# Minibinder substitutions against a non-heme iron oxygenase ferredoxin subunit

The target was the ferredoxin subunit of a non-heme iron oxygenase from a Gemmatimonadota bacterium.

Target sequence: MRLWRSSEVSRSRAAGSQSSRVRVASADEIPPDTLRAVATDVGPVVLVNLDGDIYALEDRCSHQDYPLSAGEVEDGEVECAFHGARFDVCTGRATQLPAVVPVRTFPVEVQGGEVFIRLD

Starting binder: DYTFEEFTRALINFISERFGIDFDDIVYFFENDPDNFFEAVRRTARRHPEDFAEFLREFRAAHR

Modelled complex:
């Protein structure tokens, strides 16, 4: 019988290797089911709001470097506007051709209405 | 007559040429995540039925 209790929940979100985080946006700037590009020291990042949960991905379609922020979000995936490549917002995996190489994701923390990401 | 390998190679080549994707990147996707690769292909085929129907016709004609 499976105990409904995730032992992963005991992981501290601040556990150990807490690197510096960067404030990138106000959460109010990213309505549900929308995307927002932000600039960072490692390049452009797209913030995606899925039903109130904010995710961060490299703002570059792995197919032809077209910005994902120019696309749309549907069913937990971001679709590149150029040729319809799709990626899972939570994991960055390619889910629809011409996407084949995953995109990088970044850990997100929302605190006091502000969006922070870790770039390392 | 044809093998699964022959079909898969032809499919990857078709995808590479039709959608402008580096052949080796598609091979890497297939080799490292084959279930996801075929699911992505199935989704793409539903959105591009004529392209994949043409591929299948040509493949079958070449491999009778």
């Amino acid at each position: 019988m499976r105990l409904w209790r995730s032992s992963e929940v005991s992981r501290s979100r601040a556990a150990g290797s807490q690197s510096s985080r960067v404030r990138v946006a106000s959460a109010d700037e990213i309505p549900p089911d929308t995307l927002r590009a932000v600039a960072t020291d490692v390049g452009p990042v797209v913030l995606v709001n899925l039903d109130g949960d904010i995710y961060a991905l490299e703002d570059r379609c792995s197919h032809q470097d077209y910005p994902l922020s120019a696309g749309e979000v549907e069913d937990g995936e971001v679709e590149c506007a150029f040729h319809g490549a799709r990626f899972d917002v939570c994991t960055g995996r390619a889910t629809q051709l011409p996407a084949v190489v995953p995109v990088r994701t970044f850990p997100v923390e929302v605190q006091g209405g502000e969006v922070f990401i870790r770039l390392d | 007559d044809y093998t699964f390998e022959e079909f898969t190679r032809a499919l990857i080549n078709f995808i590479s040429e039709r959608f402008g994707i580096d052949f080796d990147d598609i091979v890497y996707f297939f080799e490292n995540d084959p279930d996801n690769f075929f699911e992505a292909v199935r989704r793409t085929a539903r959105r591009h039925p004529e392209d994949f129907a043409e591929f299948l016709r040509e493949f079958r004609a070449a491999h009778r």

All structures and outcomes here are computed predictions, not laboratory measurements.

## R47Q

R47Q, in the binder's third helix, made no real difference to the prediction. Neither version had a reliable placement on the target, so there were no contacts to compare. The starting sequence remained the working design.

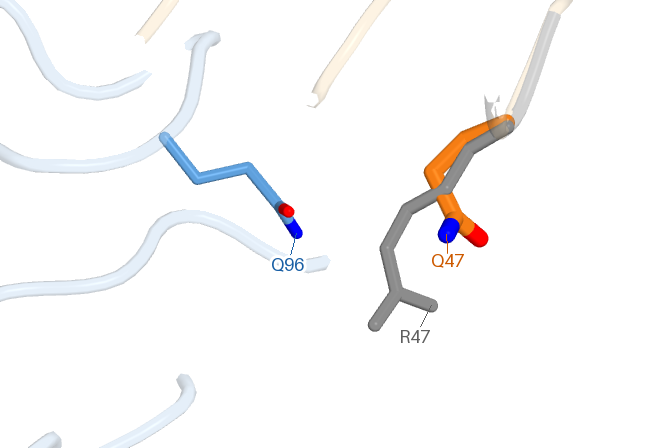
R47Q near target Gln96, with the old binder overlaid on the new pose (old side chain gray, new one orange, target residues blue). In every panel, a dashed line is a polar contact in that particular model; the discussion ignores those that don't recur across predictions.

## D25G/F29I

D25G/F29I came out behind in the prediction and was dropped. Glycine tends to destabilize helices and isoleucine offers less surface than phenylalanine, so either change to helix 2 could have hurt. With the placement still uncertain, contacts offered no explanation.

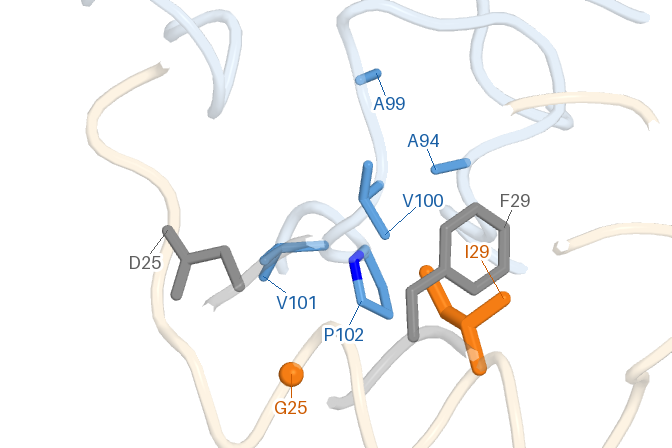
D25G/F29I with target Ala94, Ala99, Val100, Val101 and Pro102.

## A40V

A40V was computed to be favorable and entered the working design. The binder now had a credible pose, with Val40 in helix 3 resting against the target's Thr95, Gln96 and Leu97. Valine's two extra carbons probably filled space along this loop that alanine could not.

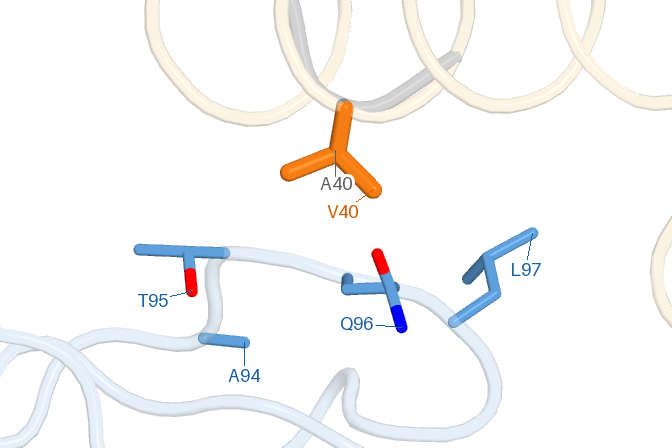
A40V beside target Ala94 through Leu97, with the old binder overlaid on the new pose.

## E31A

With E31A, the modelled interaction was essentially unchanged, and the substitution was not kept. Neither side chain at this helix 2 position touched the target consistently. Elsewhere, binder Ile21 picked up target Leu97 while binder Arg43 stopped packing against target Gln96.

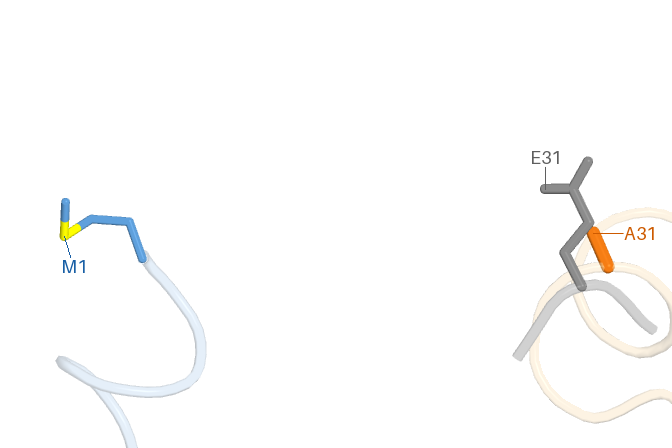
E31A with target Met1.

## R43N/H48W

The modelled interaction got stronger with R43N/H48W, and both were carried forward. In helix 3, Arg43 had formed a salt bridge with target Glu77 and contacted Gln96, but also sat near the target's positively charged Arg86. Asn43 kept only the hydrogen bond to the target's Thr95 backbone. In the following binder loop, Trp48 lay against target Gln96, where histidine had made no lasting contact.

The pose shifted too. Binder Ile15 reached target Leu97, and binder Phe19 and Thr44 gained hydrogen bonds to target His63 and Leu97 respectively, while binder Asn36 left target Arg93. Reduced charge repulsion and the larger ring may both have helped, but their effects could not be separated.

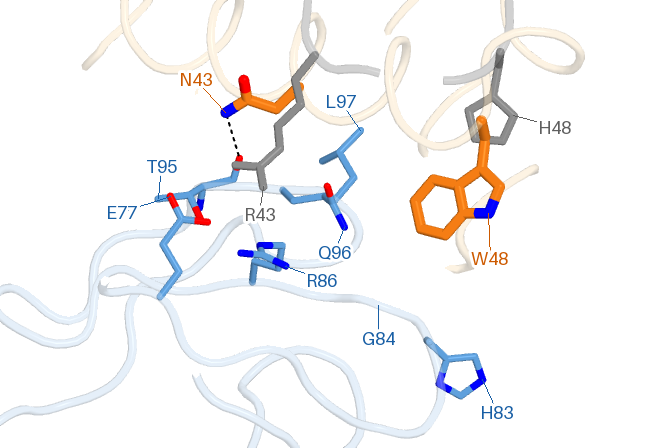
R43N/H48W with target Glu77, Arg86, Thr95, Gln96 and Leu97.

## I15K

I15K was predicted to bind far more weakly and was discarded. Ile15, in helix 1, had packed against target Leu97, and with lysine the binder no longer settled into a dependable pose. A charged group was probably a poor partner for that nonpolar side chain.

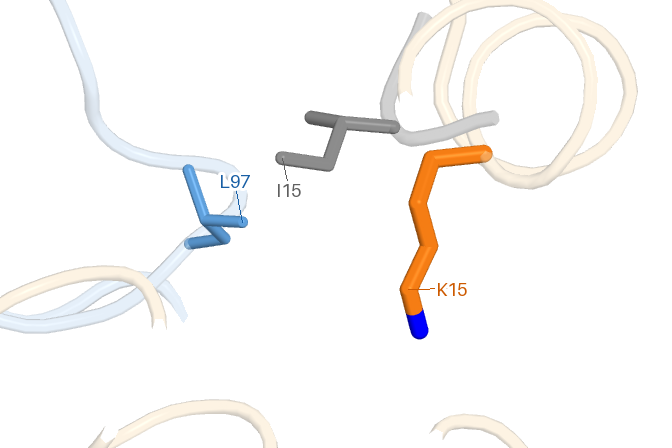
I15K near target Leu97, with the variant overlaid on the earlier pose.

## I21K

I21K also fell far behind in the prediction, so Ile21 stayed. In the binder loop after helix 1, lysine retained isoleucine's contacts with target Pro98 and Val100 and even reached His63. The extra contact likely could not offset putting a long, charged side chain on a hydrophobic patch.

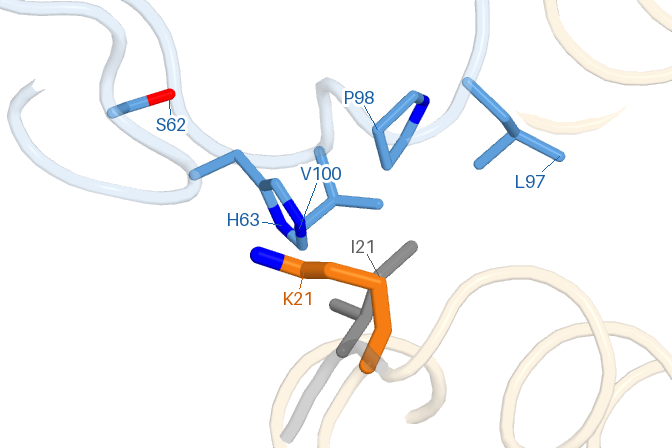
I21K with target His63, Pro98 and Val100.

## T44S

T44S came out ahead in the prediction and joined the working design. Like threonine, Ser44 in helix 3 packed against target Leu97 and hydrogen-bonded to its backbone. Binder Trp48 now reached Leu97 as well, suggesting that removing the methyl group allowed a closer fit while preserving the hydroxyl.

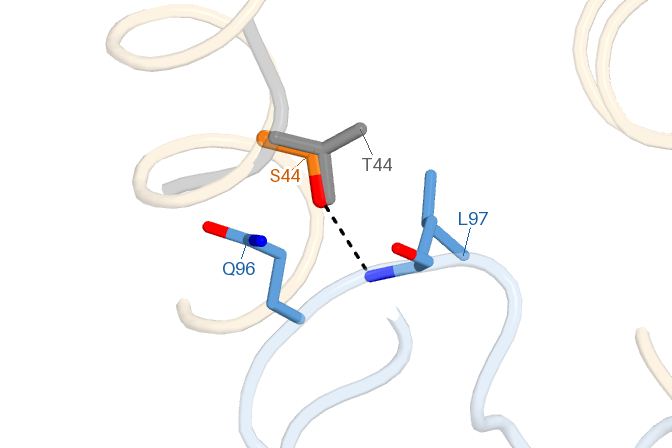
T44S beside target Gln96 and Leu97.

## R47H

R47H was computed to be strongly unfavorable and was rejected. Histidine replaced arginine's packing against target Gln96 with a hydrogen bond to it. However, binder Asn43 lost its bond to the target's Thr95 backbone, and binder Trp48 lost Gln96. The shorter, stiffer side chain may have unsettled its neighbors.

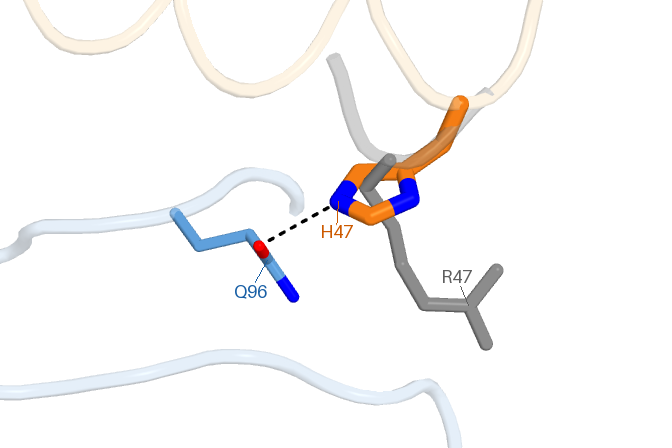
R47H beside target Gln96.

## I26L/V40L/W48A

The modelled interaction got much weaker with I26L/V40L/W48A, and none of the three was kept. No trustworthy pose remained. Binder Ile26 had only grazed target Val100, whereas Val40 had lined the target's Ala94 through Leu97 and Trp48 had covered Gln96 and Leu97. Crowding by Leu40 and loss of the tryptophan ring were both plausible causes, though neither was tested alone.

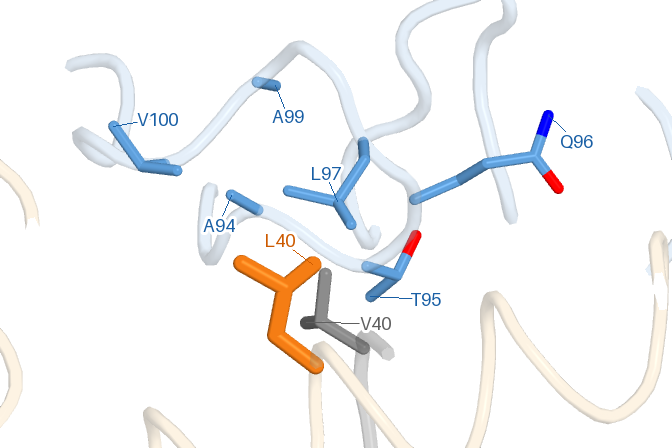
V40L with target Ala94 through Leu97, Ala99 and Val100.

## E58R

E58R left predicted binding about level and was not adopted. This helix 4 position had no persistent target contact with either residue, which probably explains why reversing its charge mattered so little.

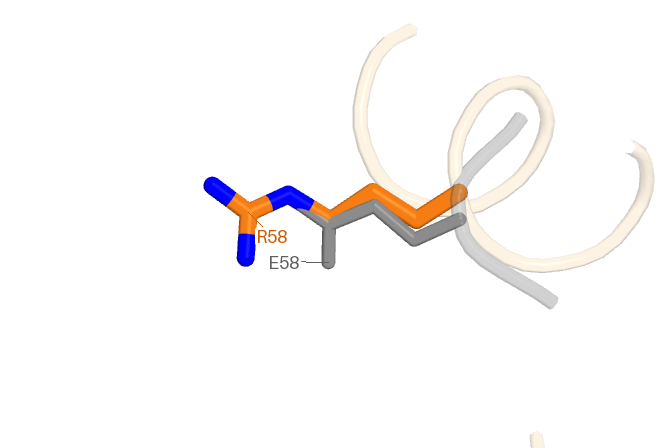
E58R, with no target residue close enough to draw.

## S44I

S44I was predicted to bind much more weakly, so the working design kept serine. The binder lost its well-defined pose. Isoleucine has no hydroxyl to bond with the target's Leu97 backbone, and its bulk probably crowded a spot where serine had already outperformed threonine.

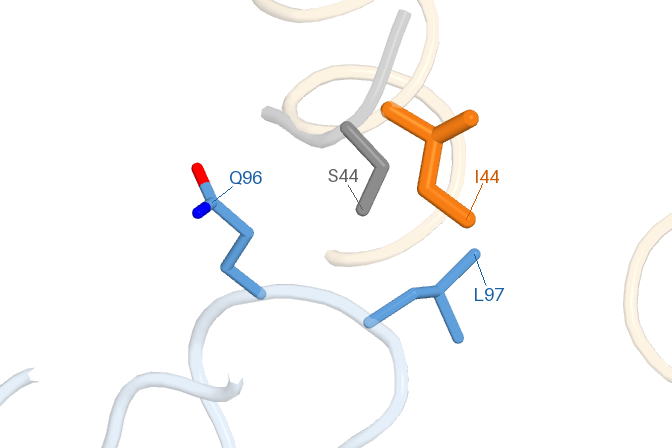
S44I near target Gln96 and Leu97, with the variant overlaid on the earlier pose.

## S44A

S44A was computed to be unfavorable, though less severely, and was also set aside. Alanine still touched target Leu97 but could not make the hydrogen bond. Binder Phe19 also lost its bond to target His63, and binder Arg47 lost target Gln96. Together, the variants at position 44 suggested that both small size and a hydroxyl mattered.

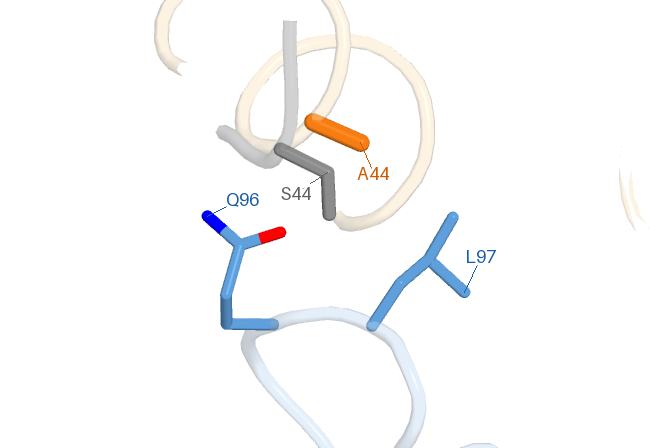
S44A beside target Gln96 and Leu97.

## F19L

F19L came out far behind in the prediction and was not retained. Leucine at this helix 1 position still packed against target Leu97 and Pro98, but the binder's backbone hydrogen bond to target His63 disappeared. The broad aromatic ring may have held the backbone in position for that bond.

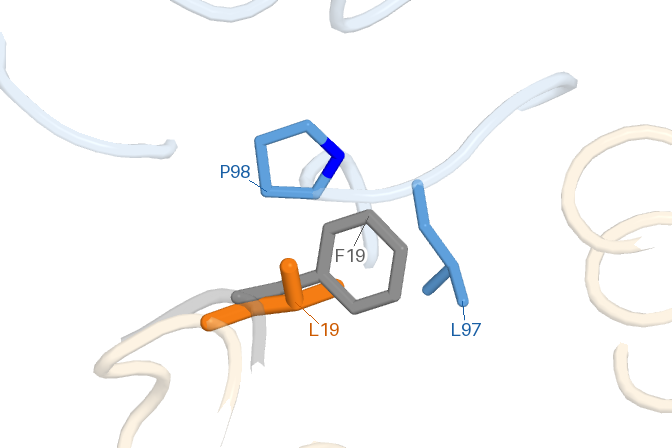
F19L against target Leu97 and Pro98.

## F19M

With F19M, the modelled interaction again got much weaker, and Phe19 stayed. Methionine likewise kept target Leu97 and Pro98 while losing His63. Binder Asn36 and Arg47 gained contacts with target Arg93 and the Leu97 backbone respectively, but binder Asn43 lost target Thr95 and binder Trp48 lost target Gln96. Hydrophobicity alone appeared insufficient at position 19.

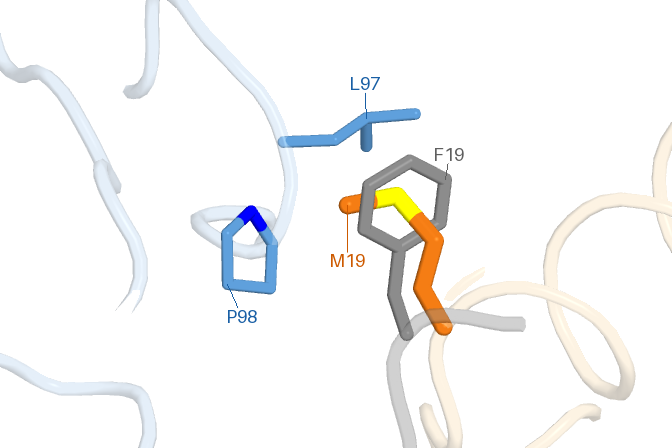
F19M against target Leu97 and Pro98.

## G20Q/I21V/R64Q

G20Q/I21V/R64Q was predicted to bind more tightly, and all three entered the working design. In the loop after helix 1, Gly20 had only brushed target His63, whereas Gln20 hydrogen-bonded to it through the binder's backbone. Val21 preserved the packing against target Pro98 and Val100, and the binder's last residue made no regular contact before or after. A better-seated loop was a plausible explanation, but no single substitution could be credited.

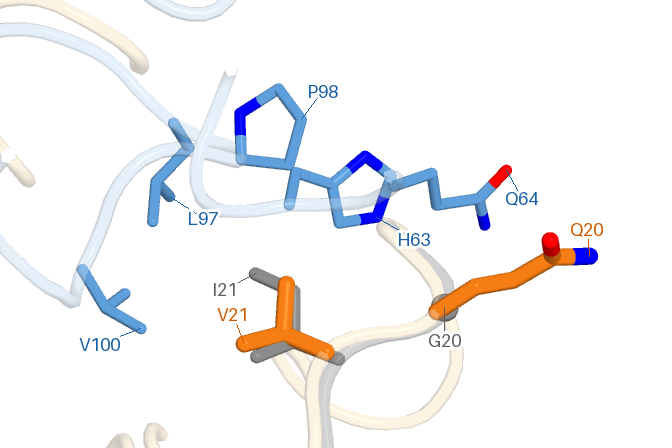
G20Q and I21V with target His63, Pro98 and Val100.

## V21Y/W48N

V21Y/W48N was computed to be highly unfavorable and was discarded. Tyr21 kept target Pro98 and Val100, reached His63 and hydrogen-bonded to the Pro98 backbone. Asn48, however, hardly reached target Gln96 and gave up tryptophan's contact with Leu97.

Binder Gln20, Asp25 and Arg47 lost target His63, Val101 and Gln96 respectively. New contacts, including binder Ile26 with target Val100 and a salt bridge from binder Glu39 to target Arg93, did not compensate. Excess bulk at position 21, the missing ring at 48, or both could have been responsible.

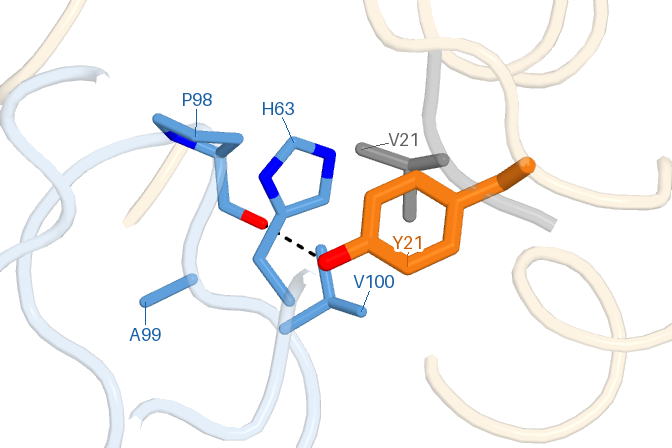
V21Y with target His63, Pro98, Ala99 and Val100.

## What the predictions favor for this target

The best design carried G20Q/I21V/A40V/R43N/T44S/H48W/R64Q. It came out far ahead of the start in the prediction, with a confidently modelled interface.

Final binder: DYTFEEFTRALINFISERFQVDFDDIVYFFENDPDNFFEVVRNSARRWPEDFAEFLREFRAAHQ

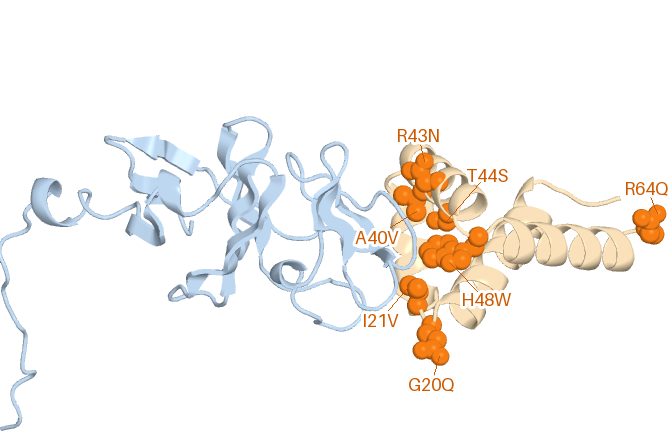
The final complex, with the target pale blue, the binder pale orange and side chains that differ from the start shown as orange spheres.

The predictions favored wrapping the target's Ala94 to Val101 loop, especially Leu97, in well-fitting nonpolar side chains. On the binder, that meant hydrophobic Ile15, aromatic Phe19, a compact aliphatic residue at 21 and valine at 40. Trp48 and Arg47 covered target Gln96, although tryptophan was never changed alone. Binder Phe29 and Asp25 completed the packing around target Val100 and Val101.

The favored hydrogen bonds mostly involved backbone atoms. Binder Asn36, Asn43 and Ser44 bonded to the target backbone at Ala94, Thr95 and Leu97, with position 44 preferring a small hydroxyl side chain. The binder's own backbone at 19 and 20 engaged target His63.

The predictions argued against lysine at binder positions 15 or 21, leucine or methionine at 19, added bulk or a missing hydroxyl at 44, and histidine at 47. Variants that shrank Trp48 while also enlarging residue 21 or 40 fared poorly too, and a new contact was often not worth disturbing the existing ones.